Side-chain chemistry of a nanobody designed against a Rhodobacterales aldolase

A site that mixes charged and hydrophobic surfaces asks a binder to cover nonpolar side chains without cutting nearby charges off from water or a partner. The target, a sequence from 2,4-dihydroxyhept-2-ene-1,7-dioic acid aldolase of Rhodobacterales, presents such a site: mostly helical, with lysines, arginines and histidines among phenylalanines and aliphatic residues. The binder is a 121-residue nanobody. All structures and binding outcomes here are computed, not measured.

Target sequence: MADDLSSTGRFATGQAYRYMVQLCKHFAHKIPAEVEGDTGSIRFDLGTARLTASPAELTCAVSGADAAAVATLQDIIDRHLARFAFREGFANMDWSPAA

Starting nanobody: QVQLVESGGGLVQAGGSLRLSCAASGFTDDISFTGWYRQAPGKQRELVAAIFDDGDTNYADFVKGRFTISRGNAKNTVYLQMNSLSVEDTAVYYCATGVWDKVLGYDIEYWGQGTQVTVSS

The predicted pose of the binder on its target:
Amino acid sequence: MADDLSSTGRFATGQAYRYMVQLCKHFAHKIPAEVEGDTGSIRFDLGTARLTASPAELTCAVSGADAAAVATLQDIIDRHLARFAFREGFANMDWSPAA
Amino acid sequence: QVQLVESGGGLVQAGGSLRLSCAASGFTDDISFTGWYRQAPGKQRELVAAIFDDGDTNYADFVKGRFTISRGNAKNTVYLQMNSLSVEDTAVYYCATGVWDKVLGYDIEYWGQGTQVTVSS
């Protein structure tokens, strides 16, 4: 929608593709989630997450109807990445302000 | 609505073993993740081991093969078998679980109260 807010998170890692696939596979049997090439998408009821994996970085763009939805999506992504990437000391992505 | 009860902590000599249990009750039909975390005095809580709904497991580097996370035959119970314990393993151990909430469309995270593990030299 034209009024949706979005935020982009960044996580410097050499394992970006692995984490993107893990994220999408985790959600895929519950909600629409797919990987195509070096990108992934997850469609939550409250908004969307779009992931891009490069050799050195995972990015995730979340969008939702308001700031609360964006904050929830950021938290969902961070919690799951922390479980997959905890050997790298991951706590949260570097999220841009919701805009 | 979900309650987690840890058990199995206690005092053990270095080199010994403990088995921690995490029992979930309440609306637990759709557990996505169960993890064991620990927090030593003055340190941040850190993930020790995790088991996901597909059976995949993940372990912190400091585990070095000494611990095993598993799901029990009794539904909604997860174990952490801890062998070859050292004083560095002394901490409060917590379990946490993600439970899918179909109304919200994502999982909600629940935490236990923790169980003390003390390893004496």
């Amino acid at each position: 929608m034209a009024d949706d807010l979005s935020s982009t998170g960044r996580f410097a890692t050499g394992q970006a593709y692995r984490y993107m696939v893990q994220l999408c596979k985790h959600f895929a049997h519950k909600i629409p989630a797919e990987v195509e090439g070096d990108t992934g998408s997850i469609r939550f009821d409250l908004g969307t997450a779009r992931l891009t994996a490069s050799p050195a970085e995972l990015t995730c763009a979340v969008s939702g109807a308001d700031a609360a939805a964006v904050a929830t999506l950021q938290d969902i992504i961070d919690r799951h990445l922390a479980r997959f990437a905890f050997r790298e000391g991951f706590a949260n992505m570097d999220w841009s302000p919701a805009a | 609505q979900v309650q987690l009860v840890e058990s199995g902590g206690g005092l053990v000599q270095a080199g010994g073993s403990l088995r921690l249990s995490c029992a979930a009750s309440g609306f637990t039909d759709d557990i996505s993740f169960t993890g064991w975390y620990r927090q030593a005095p003055g340190k941040q809580r850190e993930l020790v081991a995790a088991i996901f709904d597909d059976g995949d497991t993940n372990y912190a580097d400091f585990v070095k093969g000494r611990f095993t996370i598993s799901r029990g035959n009794a539904k909604n119970t997860v174990y952490l078998q801890m062998n070859s314990l050292s004083v560095e393993d002394t901490a409060v151990y917590y379990c946490a679980t993600g439970v899918w909430d179909k109304v919200l469309g994502y999982d909600i995270e629940y935490w236990g109260q923790g169980t003390q593990v003390t390893v004496s030299s």

Residues are numbered sequentially along each chain, not by an antibody scheme. All mutations are in the binder, and the target's residues are always marked as such.

(1) When it comes to D30Q, predicted binding becomes far worse than in the starting design. D30, in CDR1, forms a salt bridge with target K30, whereas the glutamine candidate cannot be placed reliably on the target. Glutamine can hydrogen-bond but is longer and neutral, so the loss of charge pairing is a likely cause.

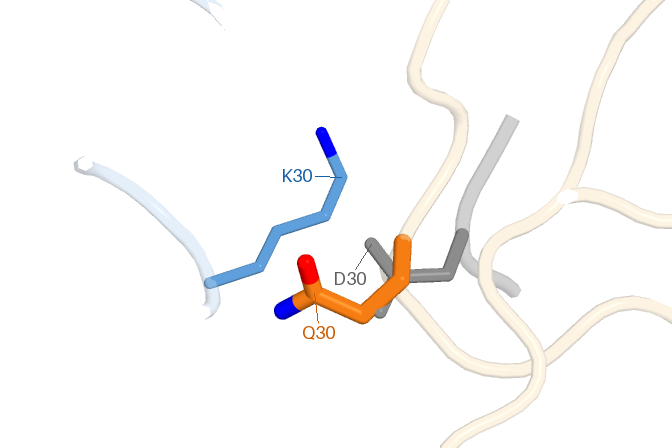
D30Q beside target K30, with the old side chain in gray, the new one in orange and the target in blue. These views use one predicted model apiece and draw its polar contacts as dashes; the text follows the consensus of the predictions, so the two can differ.

(2) For I108T, the predicted outcome is essentially unchanged affinity. Neither isoleucine nor threonine keeps a consistent contact with the target at this CDR3 position, which may be why a smaller, more polar side chain is tolerated. The starting design is retained.

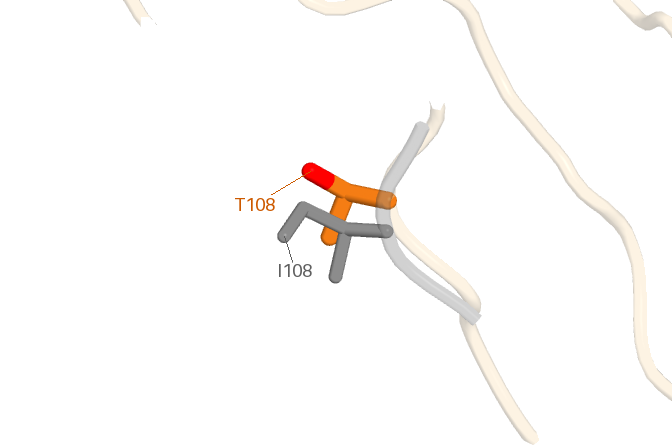
I108T, with no target residue near enough to be drawn.

(3) Mutation G105L sends predicted affinity sharply down. G105, in CDR3, only grazes target I31, F44 and D45, and the leucine candidate has no dependable bound model. A bulky side chain may not fit here, or the loop may need a backbone shape that glycine adopts more easily. Glycine stays.

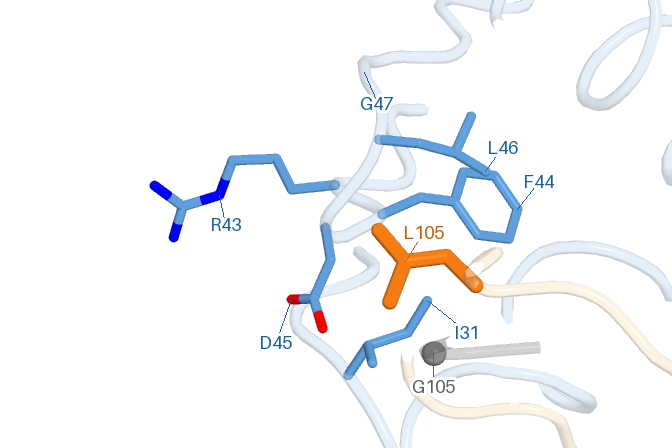
G105L overlaid on the earlier pose, with target I31, F44, D45 and L46 among the residues shown.

(4) In the W100V candidate, the modelled association is much weaker than in the starting design. W100, in CDR3, lies against target F27, K30 and I31, and with valine the binding geometry becomes uncertain. The broad indole can span aromatic and aliphatic surfaces, including the carbon chain of a lysine, that valine is probably too small to cover. W100 is kept.

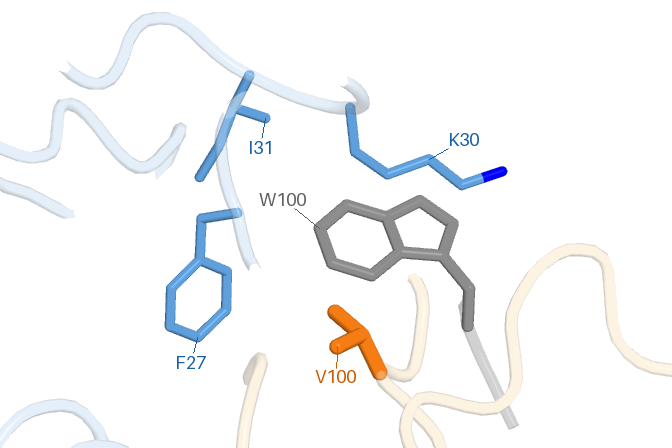
W100V overlaid on the earlier pose, beside target F27, K30 and I31.

(5) With Y106F, the nanobody is predicted to grip the target far less well. Y106, in CDR3, rests on target F44, L46, T72 and I76, while the phenylalanine candidate finds no convincing placement. Only the hydroxyl is removed, which suggests that it matters even on this largely nonpolar patch, although the contacts show no hydrogen-bond partner for it. Tyrosine remains.

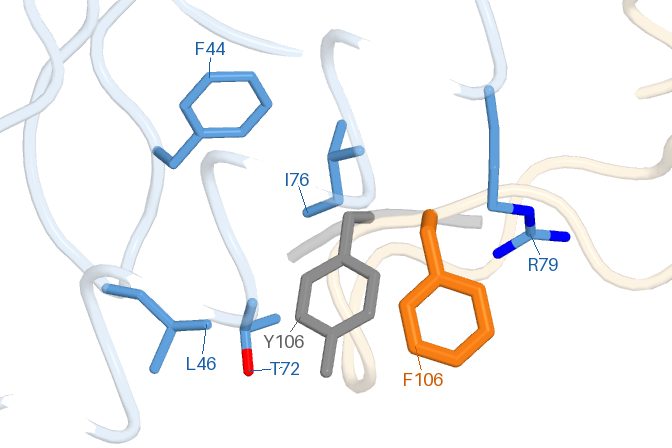
Y106F among target F44, L46, T72, I76 and R79.

(6) The Y59T candidate is a stronger predicted binder than the starting design. Both the old and the new CDR2 residue only brush target F86 and R87. Elsewhere, binder D107 exchanges its hydrogen bond to target H80 for a packing contact. These contacts do not readily explain the gain, which may arise indirectly from the smaller, β-branched side chain. This candidate becomes the best design so far, and T59 is carried forward.

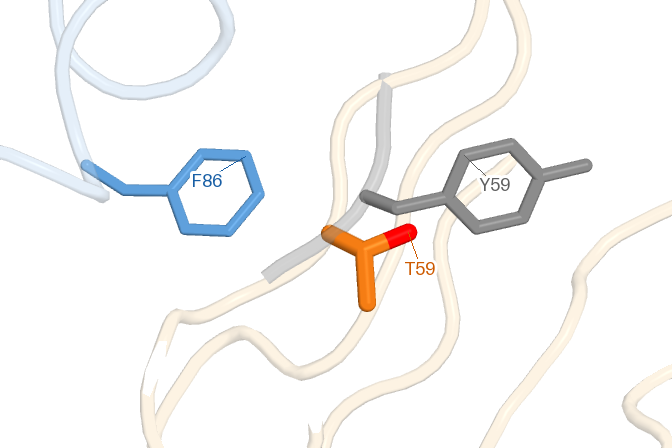
Y59T beside target F86.

(7) As for N58F, computed binding is much poorer than in the best design so far. N58, in CDR2, hydrogen-bonds to the backbone of target R83 and F84 and sits against target F86 and R87. The phenylalanine candidate yields no trustworthy complex. Its ring cannot make the amide's hydrogen bonds and may crowd the target backbone. N58 is retained.

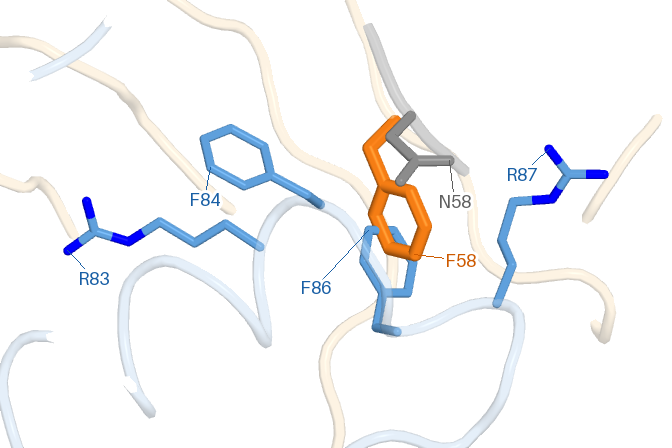
N58F overlaid on the earlier pose, with target R83, F84, F86 and R87.

(8) For L104E, the prediction is a large loss of affinity. L104, in CDR3, makes only marginal contact with target D45, and the glutamate candidate has no well-defined bound position. Repulsion between the two carboxylates is conceivable, but so is the loss of a structural role played by leucine. The mutation is dropped.

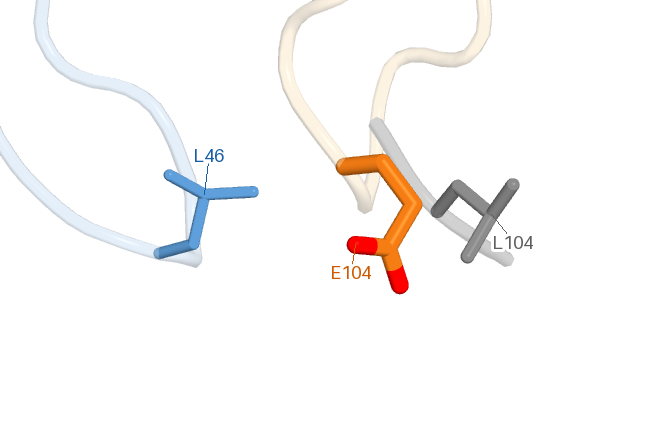
L104E overlaid on the earlier pose, near target L46.

(9) Mutation L104N lowers predicted affinity steeply. The light contact with target D45 again gives way to an uncertain placement. Because asparagine is neutral, charge repulsion cannot account for both results at this position. Leucine's hydrophobic bulk may support the shape of CDR3, though its target contacts do not settle the matter. L104 stays.

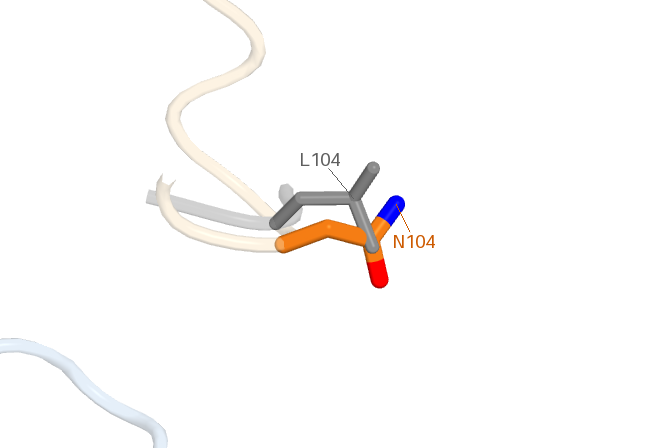
L104N, with no target residue close enough to appear.

(10) In the E109D candidate, the predicted interaction is stronger than in the best design so far. E109, in CDR3, forms salt bridges with target R79 and R83 and also leans on the former. Aspartate keeps the bridges without that packing, and binder D107 regains its hydrogen bond to target H80. The shorter acid may hold its charge in place at a lower cost in flexibility, or let the loop seat better. D109 is carried forward with T59.

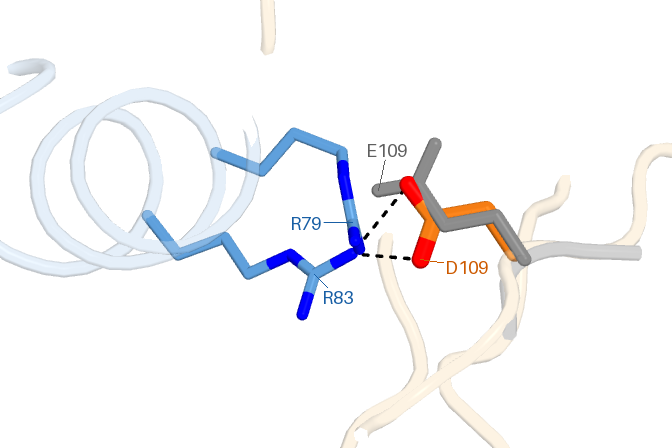
E109D beside target R79 and R83.

(11) With V99I, the nanobody is expected to hold the target about as well as the best design so far. Neither residue engages the target steadily from this CDR3 position, so the added methylene appears to offer the interface nothing. Valine is kept.

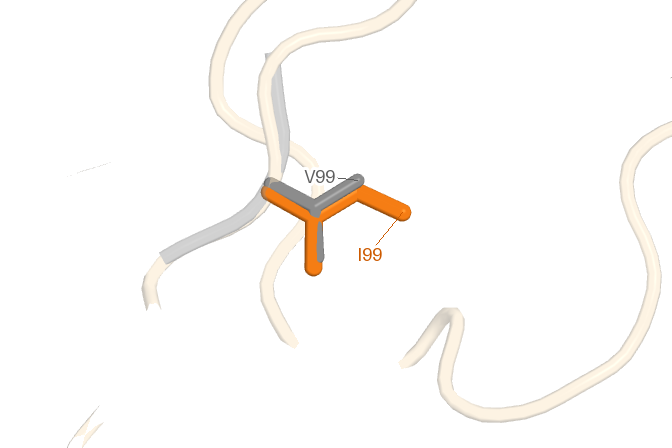
V99I, with no target residue within drawing range.

(12) The Y106H candidate is a far weaker predicted binder than the best design so far. Tyrosine here covers target L46, T72 and I76, whereas histidine retains the latter two and loses the leucine. The smaller, more polar ring probably suits this surface poorly. Together with Y106F, this suggests that an aromatic ring alone is insufficient, and Y106 is retained.

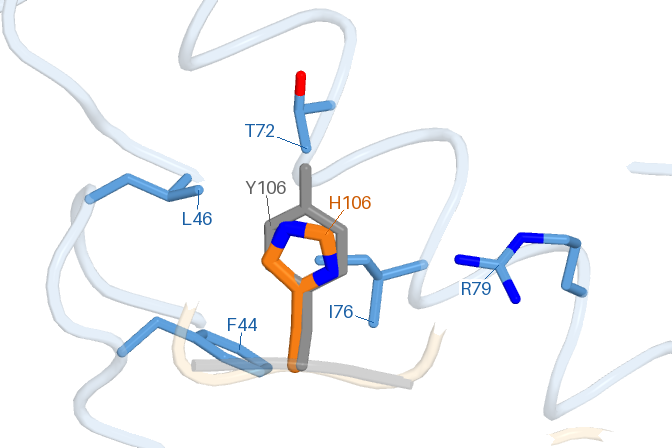
Y106H among target F44, L46, T72, I76 and R79.

(13) When G105L is made alongside T59 and D109, predicted binding becomes far worse. Glycine lightly touches target F44 and D45, and leucine again leaves the bound arrangement unresolved. The same result in both backgrounds points to a local limit on space or backbone shape. G105 remains.

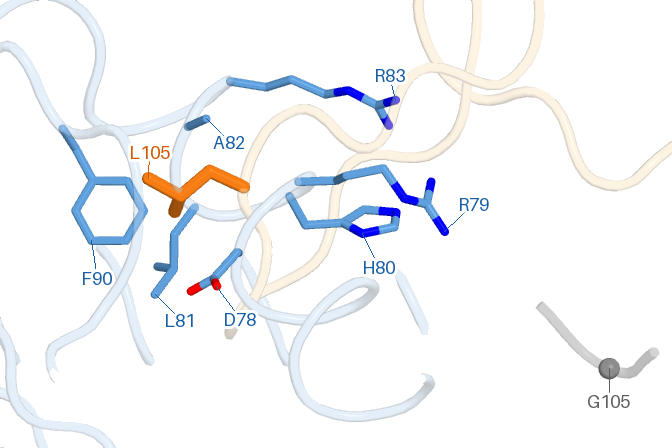
G105L overlaid on the earlier pose, with target residues including D78, R79, H80, R83 and F90.

(14) For W100Y, the computed outcome is a large fall in affinity. Tyrosine preserves tryptophan's contacts with target K30 and I31 but loses the one with target F27. As with valine, the likely shortcoming is too little nonpolar surface to cover the whole patch. Tryptophan is kept.

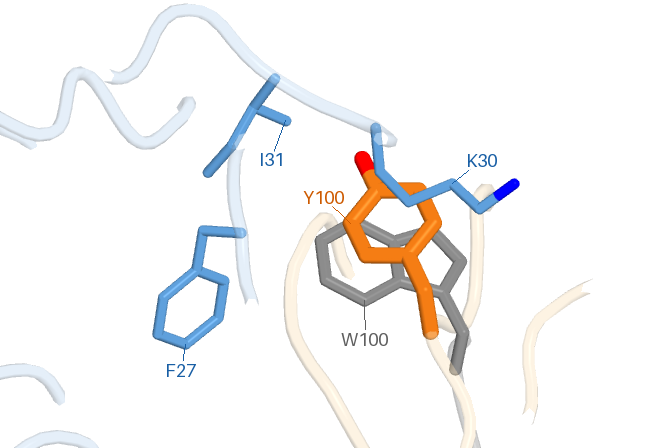
W100Y beside target F27, K30 and I31.

(15) Mutation Y106P takes predicted affinity far below that of the best design so far. Tyrosine lies on target L46, T72 and I76, but no reliable binding mode emerges with proline. Proline removes the phenol ring and restricts the backbone, and either change could disrupt this part of CDR3. The mutation is not adopted.

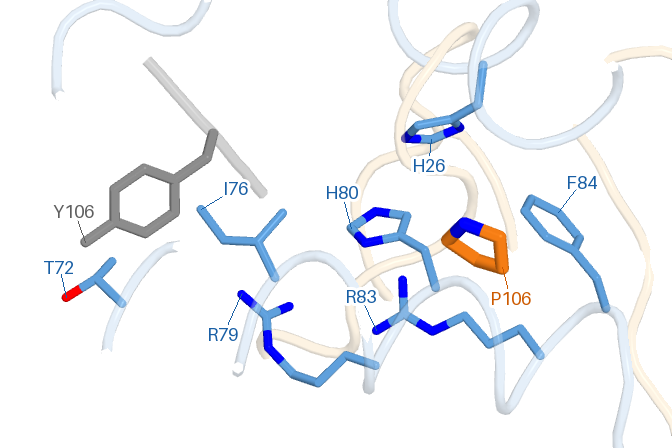
Y106P overlaid on the earlier pose, with target residues including T72, I76, R79 and H80.

(16) In the S32T candidate, modelled binding is stronger than in the best design so far. S32, in CDR1, scarcely reaches target H26, whereas threonine packs against it. Threonine keeps a hydroxyl and adds a methyl group, which plausibly fills a small gap beside the histidine. Binder D107 meanwhile loses its packing contact with target H80. T32 is adopted.

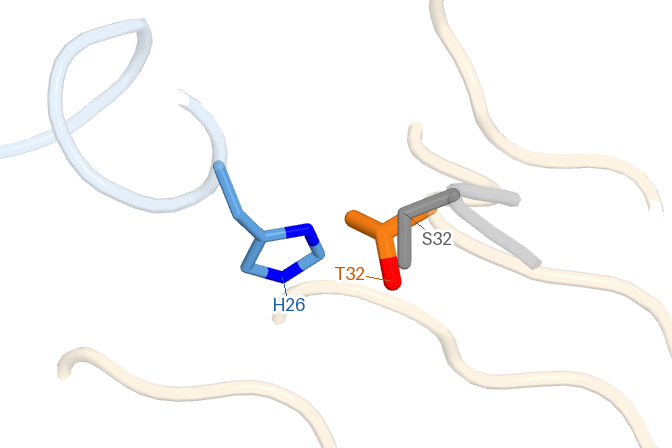
S32T beside target H26.

The best design overall combines S32T, Y59T and E109D. It is predicted to bind far better than the starting design, with moderate confidence in the modelled interface.

Final nanobody: QVQLVESGGGLVQAGGSLRLSCAASGFTDDITFTGWYRQAPGKQRELVAAIFDDGDTNTADFVKGRFTISRGNAKNTVYLQMNSLSVEDTAVYYCATGVWDKVLGYDIDYWGQGTQVTVSS

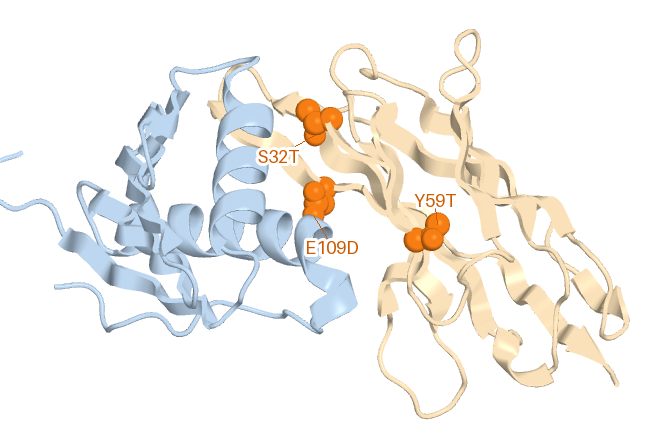
The final complex, with the target in pale blue, the binder in pale orange and the side chains changed by S32T, Y59T and E109D as orange spheres.

Against this target, the predictions favor acidic side chains opposite the basic ones: D30 at target K30, and aspartate over glutamate at binder position 109, facing target R79 and R83. In the final model, binder D54 and D61 also pair with target K25 and R87 respectively, and binder D107 hydrogen-bonds to target H26 and H80, although no candidate tests these three acids.

On the hydrophobic patches, the predictions favor particular large aromatics: tryptophan at binder position 100 over target F27, K30 and I31, and tyrosine at 106 over target F44, L46, T72 and I76. Further packing, also untested, comes from binder F33 and F52 around target R83, and from binder L47 and A60 on target F86.

Around these contacts, the models prefer a binder with a hydrogen-bonding asparagine at 58, threonine at 32 and 59, leucine at 104 and glycine at 105. They disfavor neutralizing D30, trimming either CDR3 aromatic at 100 or 106, adding bulk at 58 or 105, and making 104 polar. Conservative or modest changes at 99 and 108 appear tolerated, but positions 104 and 105 show that a residue with little target contact can still be important to predicted binding.